# Swaps in a nanobody designed against an XRE family regulator

The target is an XRE family transcriptional regulator from unclassified Caudoviricetes, possibly a single domain of it: MKLMSVGELLKDGYLEPSGMSLNELASKLEVSPSSLSRVITGKSVLTVEMAIKLESVWPRKAYTWLHHQLKHQLQEVGYYD

The starting binder is a nanobody (VHH): QVQLVESGGGLVQAGDSLRLSCAASGRSFEDYDMGWFRQAPGKERERVASISDDGFDTDYADSVKGRFTISRDNAKRTLYLQMNTLKPEDTAVYYCAASSEFSGLYWGQGTQVTVSS

Predicted structure:
């Protein structure tokens, strides 16, 4: 089963269902919209610092975000097959 | 799907305690990170406390640290918020929220807590 990237999960699982724009989230996290956009598109990793900031917005814990990212990264290099 | 139903809200005096409960129905309660959020009139919804699926990783808003305790009982499929030393500033609708790796985000309907001076 192919996992979503952490950026896809953030966009499709959280932002869109919440009706929240990228700019609105970036403001809540106190990060630039371009920095957040790079995570969403997979051009940058989700950092520990940003994962911790996400805990103020949704109940998902920083560990859970980072664990998903790790599993997806391993999948992408064929670790599971 | 998971459904979340909060209870335990009410009208109390400053300094009182309340315990909120959130009953979850549906599968796999133990797979959800959960939290309590609150929204006062005219304000944005804000995190109060969060707890990991296994119960060991908790965090609190600065305004409630030392007064509120989040906990969960996975066997009873229930999330709790023990609120001690309540202040008028704690007046809000309190929401239970849940998130899983695969299921996205779920909110309860909320329970009103009103703290009079």
């Amino acid at each position: 089963m192919k996992l979503m990237s952490v950026g896809e999960l953030l966009k499709d699982g959280y932002l869109e269902p919440s009706g929240m724009s990228l700019n609105e989230l970036a403001s809540k996290l106190e990060v630039s919209p371009s920095s957040l956009s790079r995570v969403i598109t997979g051009k940058s990793v989700l950092t520990v610092e940003m994962a911790i900031k996400l805990e103020s917005v949704w109940p998902r814990k920083a560990y859970t975000w980072l664990h998903h990212q790790l599993k997806h990264q391993l999948q992408e290099v064929g670790y599971y097959d | 799907q998971v459904q979340l139903v909060e209870s335990g809200g009410g009208l109390v005096q400053a300094g009182d305690s309340l315990r909120l409960s959130c009953a979850a129905s549906g599968r796999s309660f133990e797979d959800y990170d959960m939290g309590w959020f609150r929204q006062a009139p005219g304000k944005e919804r804000e995190r109060v406390a969060s707890i990991s699926d296994d119960g060991f990783d908790t965090d609190y808003a600065d305004s409630v640290k030392g007064r509120f305790t989040i906990s969960r009982d996975n066997a009873k499929r229930t999330l709790y918020l023990q609120m001690n030393t309540l202040k008028p500033e704690d007046t809000a609708v309190y929401y239970c929220a849940a998130s899983s790796e695969f299921s996205g985000l779920y909110w309860g309907q909320g329970t009103q807590v009103t703290v009079s001076s």

The site centres on the target's W58–K61 loop, flanked by helices bearing Y14, K28, E55 and T64. All structures and binding outcomes here are computational predictions, with no experimental measurement behind them.

Residues are numbered sequentially along each chain, without an antibody numbering scheme. Swaps are always in the binder. Each variant is built on and compared with the reference, the best design so far.

## M34->Y + S50->G + L105->E

In CDR1, M34 grazes target P59. In CDR2, S50 hydrogen-bonds to and packs against target K61, while CDR3's L105 rests on target Y14, W58 and P59. Predicted binding gets much worse, and no reliable pose emerges. A charge on that nonpolar patch is one plausible cause.

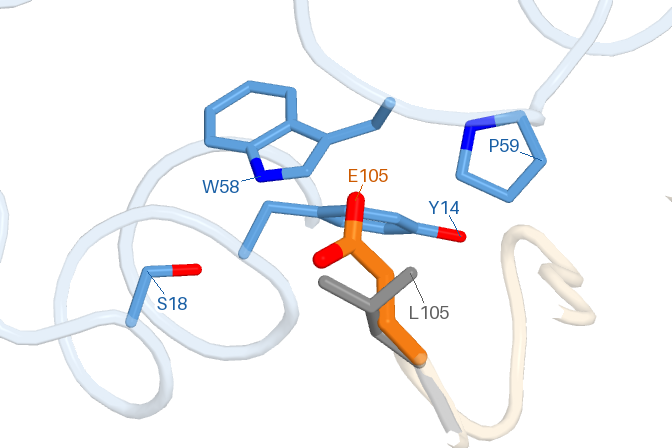
L105->E overlaid on the reference pose, with the old side chain gray, the new one orange and target Y14, W58 and P59 blue. These views use one predicted model apiece and draw its polar contacts as dashes; the text counts only contacts that most of the models share.

## G35->I + D59->F + L105->S

G35 in CDR1 brushes target P59, D59 in CDR2 lies near the like-charged target E55, and L105 covers the nonpolar patch. Following these swaps, predicted binding is sharply reduced, with no dependable pose. Lost leucine packing or crowding at position 35 may outweigh any relief from repulsion.

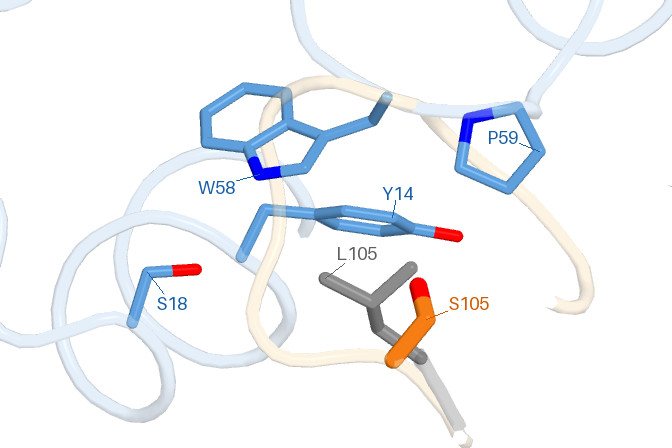
L105->S overlaid on the reference pose beside target Y14, W58 and P59.

## S99->T + S100->V

In CDR3, S99 hydrogen-bonds to target Y14 and packs on R60, and the S100 backbone bonds to both. With these swaps, the modelled binder appears to bind far less tightly and has no settled pose. Branched side chains may distort this closely fitted stretch.

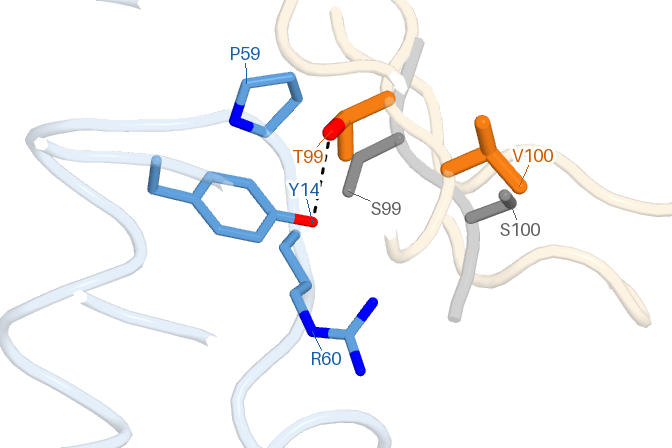
S99->T + S100->V with target Y14, P59 and R60.

## S100->L + E101->D

Next to S100 and its backbone bonds, E101 hydrogen-bonds to target H68 and forms a salt bridge with K71. On this prediction, the swaps would weaken binding. L100 only grazes target Y14 and R60, and D101 only R60. Aspartate may be too short for the old partners, or leucine may displace the loop.

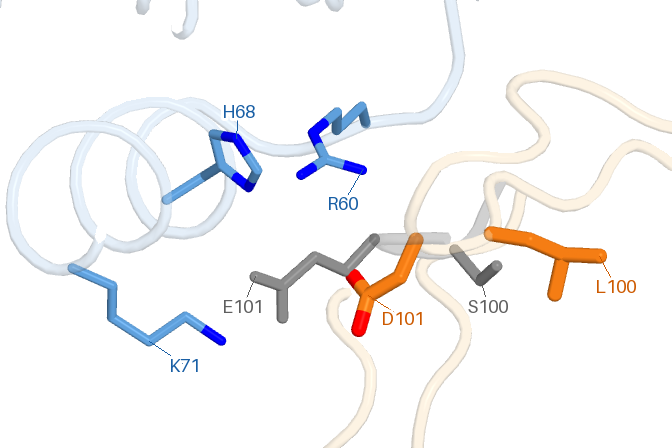
S100->L + E101->D with target R60, H68 and K71.

## S50->A + S99->Y

These binder serines hydrogen-bond to target K61 and Y14, respectively. With the swaps in place, the binder is predicted to fall far short of the reference. Its pose is uncertain, perhaps because alanine lacks the hydroxyl and tyrosine needs much more room.

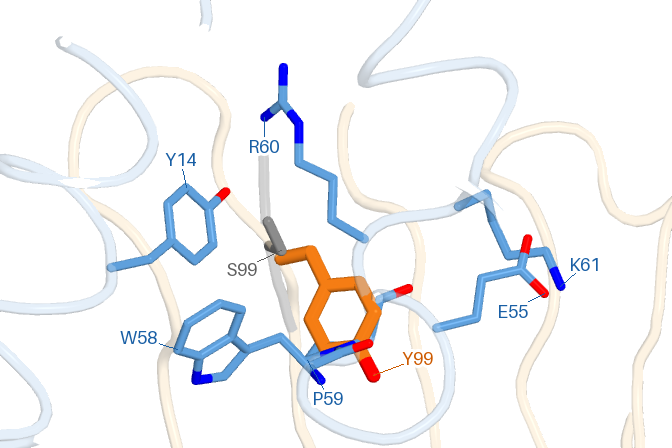
S99->Y overlaid on the reference pose near target Y14, P59 and R60.

## G35->Y + I51->V + D57->N

G35 lightly touches target P59. In CDR2, I51 grazes target K61, while D57 packs and forms a salt bridge with it despite the nearby target E55. Computed binding gets much worse, without a credible pose. Both bulk at 35 and lost charge at 57 could contribute.

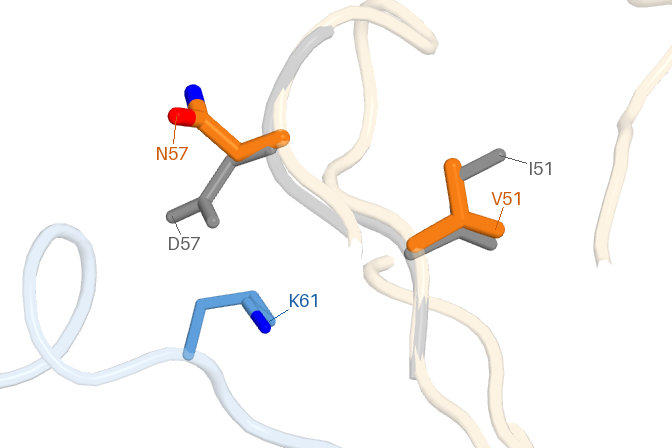
I51->V + D57->N overlaid on the reference pose beside target K61.

## D57->E + T58->D

D57 pairs with target K61, which the binder's T58 only brushes. Following these swaps, predicted binding is reduced. E57 merely grazes K61, and D58 has no lasting contact. The salt bridge disappears although the charge is kept, suggesting that geometry matters too.

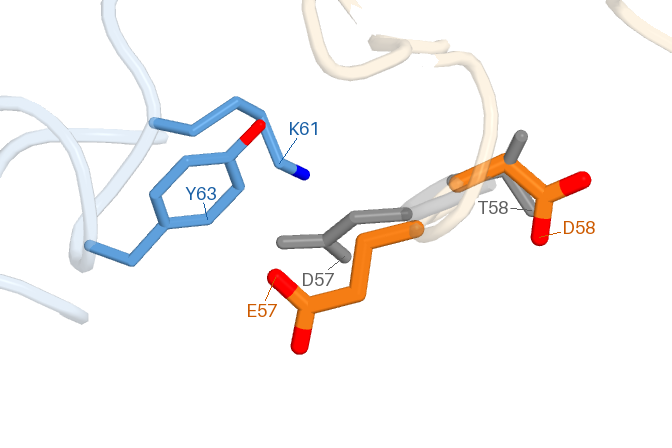
D57->E + T58->D with target K61 and Y63.

## D57->N + E101->Y + L105->N

D57 and E101 form salt bridges with target K61 and K71, and L105 supplies nonpolar packing. The modelled binder appears to bind far less tightly and cannot be placed reliably. Removing both charges and the leucine probably costs too many anchors at once.

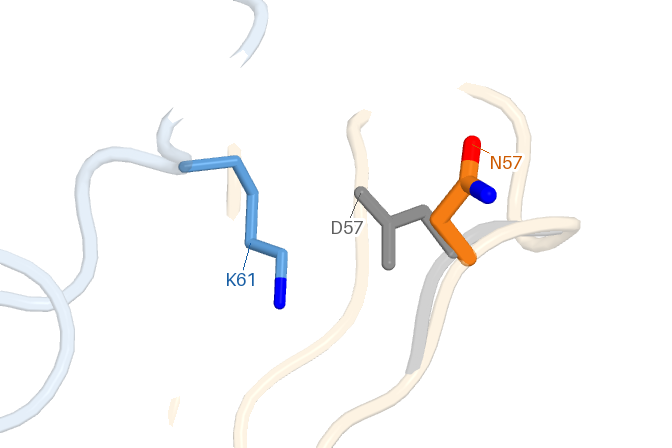
D57->N overlaid on the reference pose beside target K61.

## I51->P + L105->F

I51 skims target K61, and L105 packs on target Y14, W58 and P59. On this prediction, the swaps would strengthen binding. F105 packs on target Y14, S18 and W58, P51 still skims K61, and the binder's D57 gains a backbone hydrogen bond to K61. The ring plausibly suits its aromatic neighbours. This variant becomes the reference.

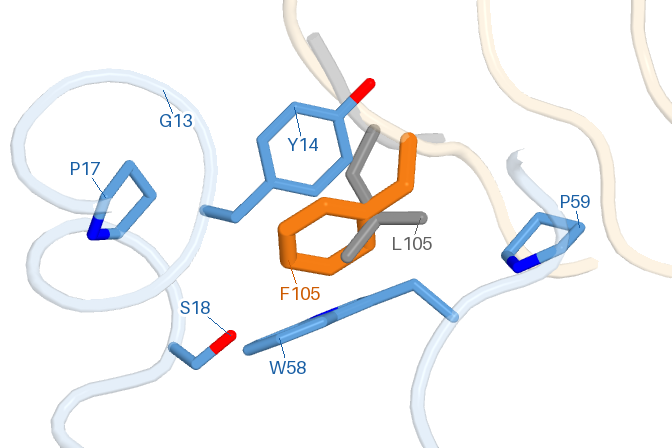
L105->F with target Y14, S18, W58 and P59.

## S99->W + F105->T

S99 bonds to target Y14 and now packs on both P59 and R60, while F105 covers Y14, S18 and W58. With the swaps in place, the binder is expected to trail the reference badly. No firm pose results. Tryptophan may crowd the loop while threonine leaves the patch underfilled.

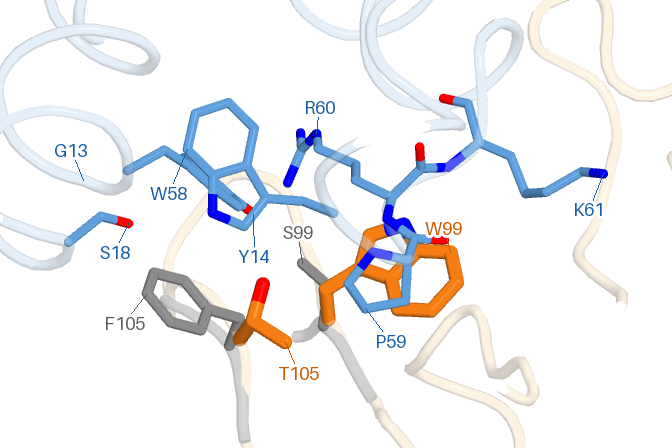
S99->W + F105->T overlaid on the reference pose near target Y14, W58 and R60.

## F105->L

This swap restores leucine where F105 meets target Y14, S18 and W58. Predicted binding gets much worse, and the pose becomes unreliable. Leucine fits in the starting design, which differs only in having I51, so the P51 background may depend on the ring's support.

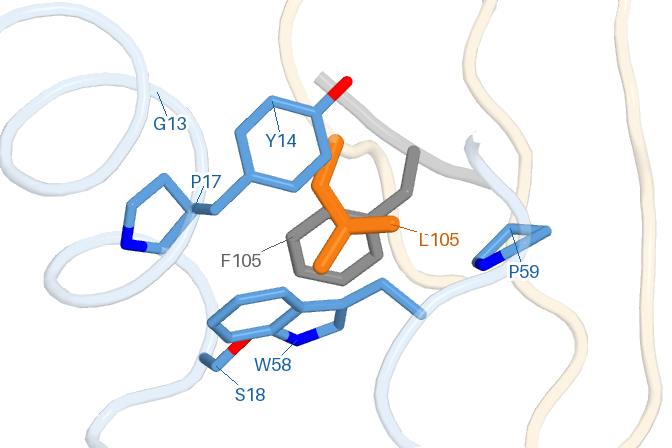
F105->L with target Y14, S18, W58 and P59.

## D33->Y + F102->M

D33 in CDR1 packs on target R60 and K61 and hydrogen-bonds to T64 and the K61 backbone. F102 in CDR3 brushes target M1, L9 and R60. Following the swaps, computed binding is greatly reduced, leaving no trustworthy pose. Tyrosine probably cannot reproduce aspartate's compact polar network.

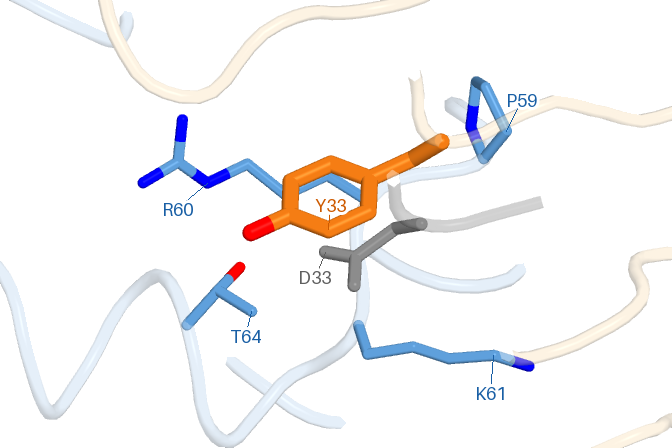
D33->Y with target R60, K61 and T64.

## S99->E + G104->W

In CDR3, S99 and the G104 backbone both hydrogen-bond to target Y14, and S99 also packs on target P59 and R60. With these swaps, the binder is predicted to bind far less tightly, and no convincing pose is found. Both new side chains are much larger and may not fit where the loop lies close against Y14.

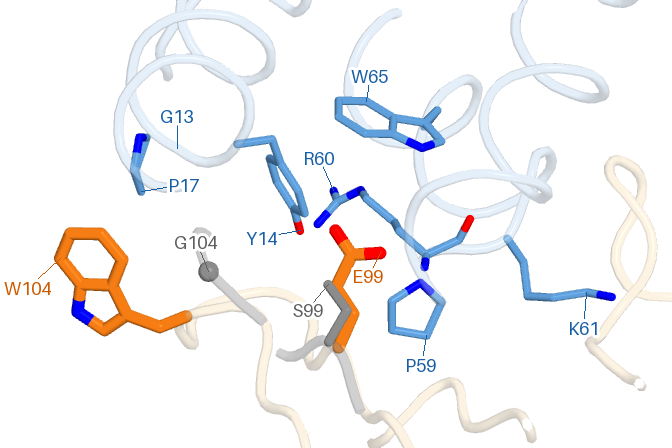
S99->E + G104->W overlaid on the reference pose near target Y14, P59 and R60.

## D53->H + S103->G + F105->L

D53 in CDR2 has no persistent target contact, S103 in CDR3 skims target L9, G13 and Y14, and F105 sits against Y14, S18 and W58. The modelled binder appears to bind more tightly, and becomes the reference.

L105 again packs on target Y14, W58 and P59. G103 keeps the light contacts and adds target R60, while H53 makes no stable contact. The binder loses D57's backbone bond to K61 and S99's packing on P59. Since F105->L alone is predicted to hurt, H53, G103 or both evidently compensate, though the contacts do not show how.

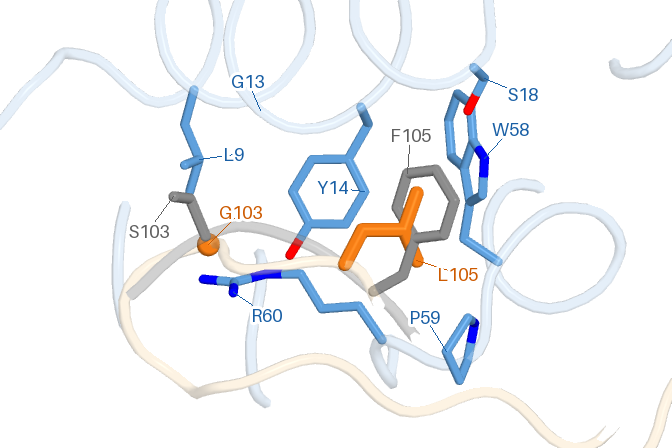
S103->G + F105->L with target L9, Y14, W58 and P59.

## D33->Y + D59->T + G103->D

D33 holds target R60, K61 and T64, D59 sits near target E55, and G103 grazes target L9, G13, Y14 and R60. On this prediction, binding would be far weaker, with no reliable pose. Disrupting the D33 network is again a likely contributor.

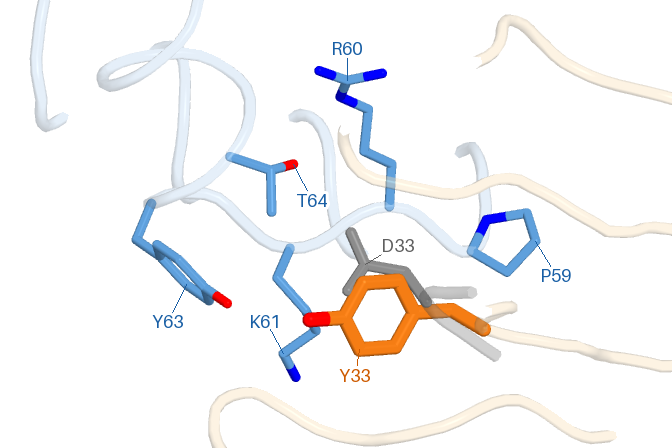
D33->Y with target R60, K61, Y63 and T64.

## D33->S + F102->Y

D33 bonds to target T64 and the K61 backbone, and F102 brushes target L9 and R60. With these swaps in place, the binder is predicted to underperform the reference by a wide margin. S33 bonds to the target P59 backbone instead, and Y102 grazes target K71. Binder E44, E101 and G103 gain contacts with target E24, T64 and Y14, respectively, and D59 no longer lies near E55. These changes apparently cannot replace the aspartate's network.

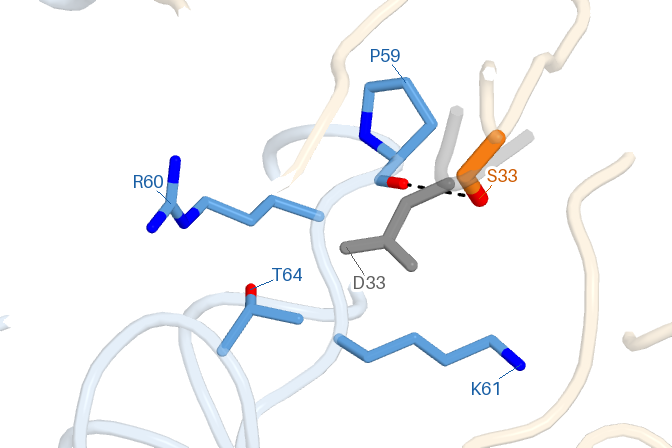
D33->S with target P59, R60, K61 and T64.

## G35->A

G35 has no side chain and makes only slight contact with target P59. Predicted binding gets much better. A35 packs on P59, and the binder's framework R47 trades packing on target S56 for a hydrogen bond to the E55 backbone. A methyl group probably fills a small gap that isoleucine and tyrosine would overfill. This variant becomes the reference.

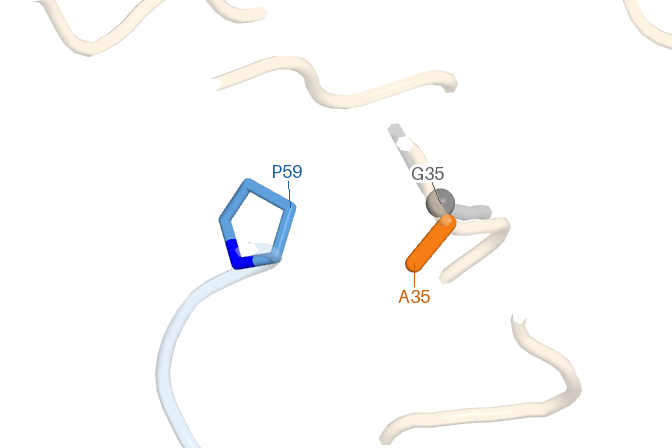
G35->A with target P59.

## D33->R + P51->H + S99->G

D33 engages target R60, K61 and T64, P51 skims K61, and S99 bonds to target Y14 and packs on R60. Following these swaps, predicted binding is sharply reduced and the pose is unresolved. Arginine would face two positive target residues, and glycine lacks the serine's hydroxyl.

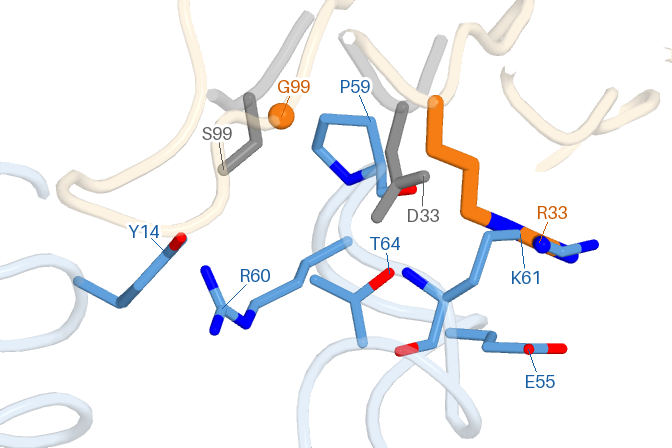
D33->R + S99->G overlaid on the reference pose near target Y14, R60, K61 and T64.

## The final design

The best design carries G35->A + I51->P + D53->H + S103->G, with position 105 back at leucine. It is predicted to bind far better than the start, through a confidently modelled interface.

Final sequence: QVQLVESGGGLVQAGDSLRLSCAASGRSFEDYDMAWFRQAPGKERERVASPSHDGFDTDYADSVKGRFTISRDNAKRTLYLQMNTLKPEDTAVYYCAASSEFGGLYWGQGTQVTVSS

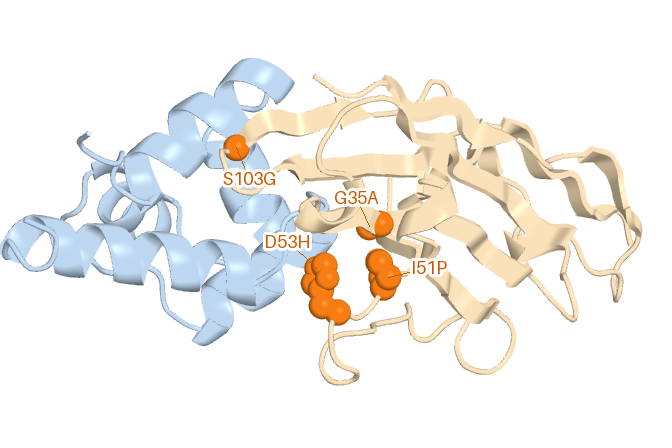
The final complex, with the target pale blue, the binder pale orange and side chains that differ from the start as orange spheres.

## What the target wants

The predictions favor a close nonpolar fit around target P59, supplied by binder A35, F37, A97 and L105. Alanine at 35 is the clearest single gain. Position 105 suits leucine or phenylalanine against target Y14 and W58, depending on the rest of the binder.

Around this core, they favor compact polar residues: D33 against target R60, K61 and T64, S50 and D57 bonding to K61, and S99 bonding to Y14. The backbone of binder S100 and E101 holds target R60. Framework E44 and R47, never varied, form salt bridges with target K28 and E55.

The predictions disfavor replacing D33 or S99, adding bulky residues at 35, 100 or 104, and making 105 polar. Those swaps all came with others, so their individual costs remain inferences.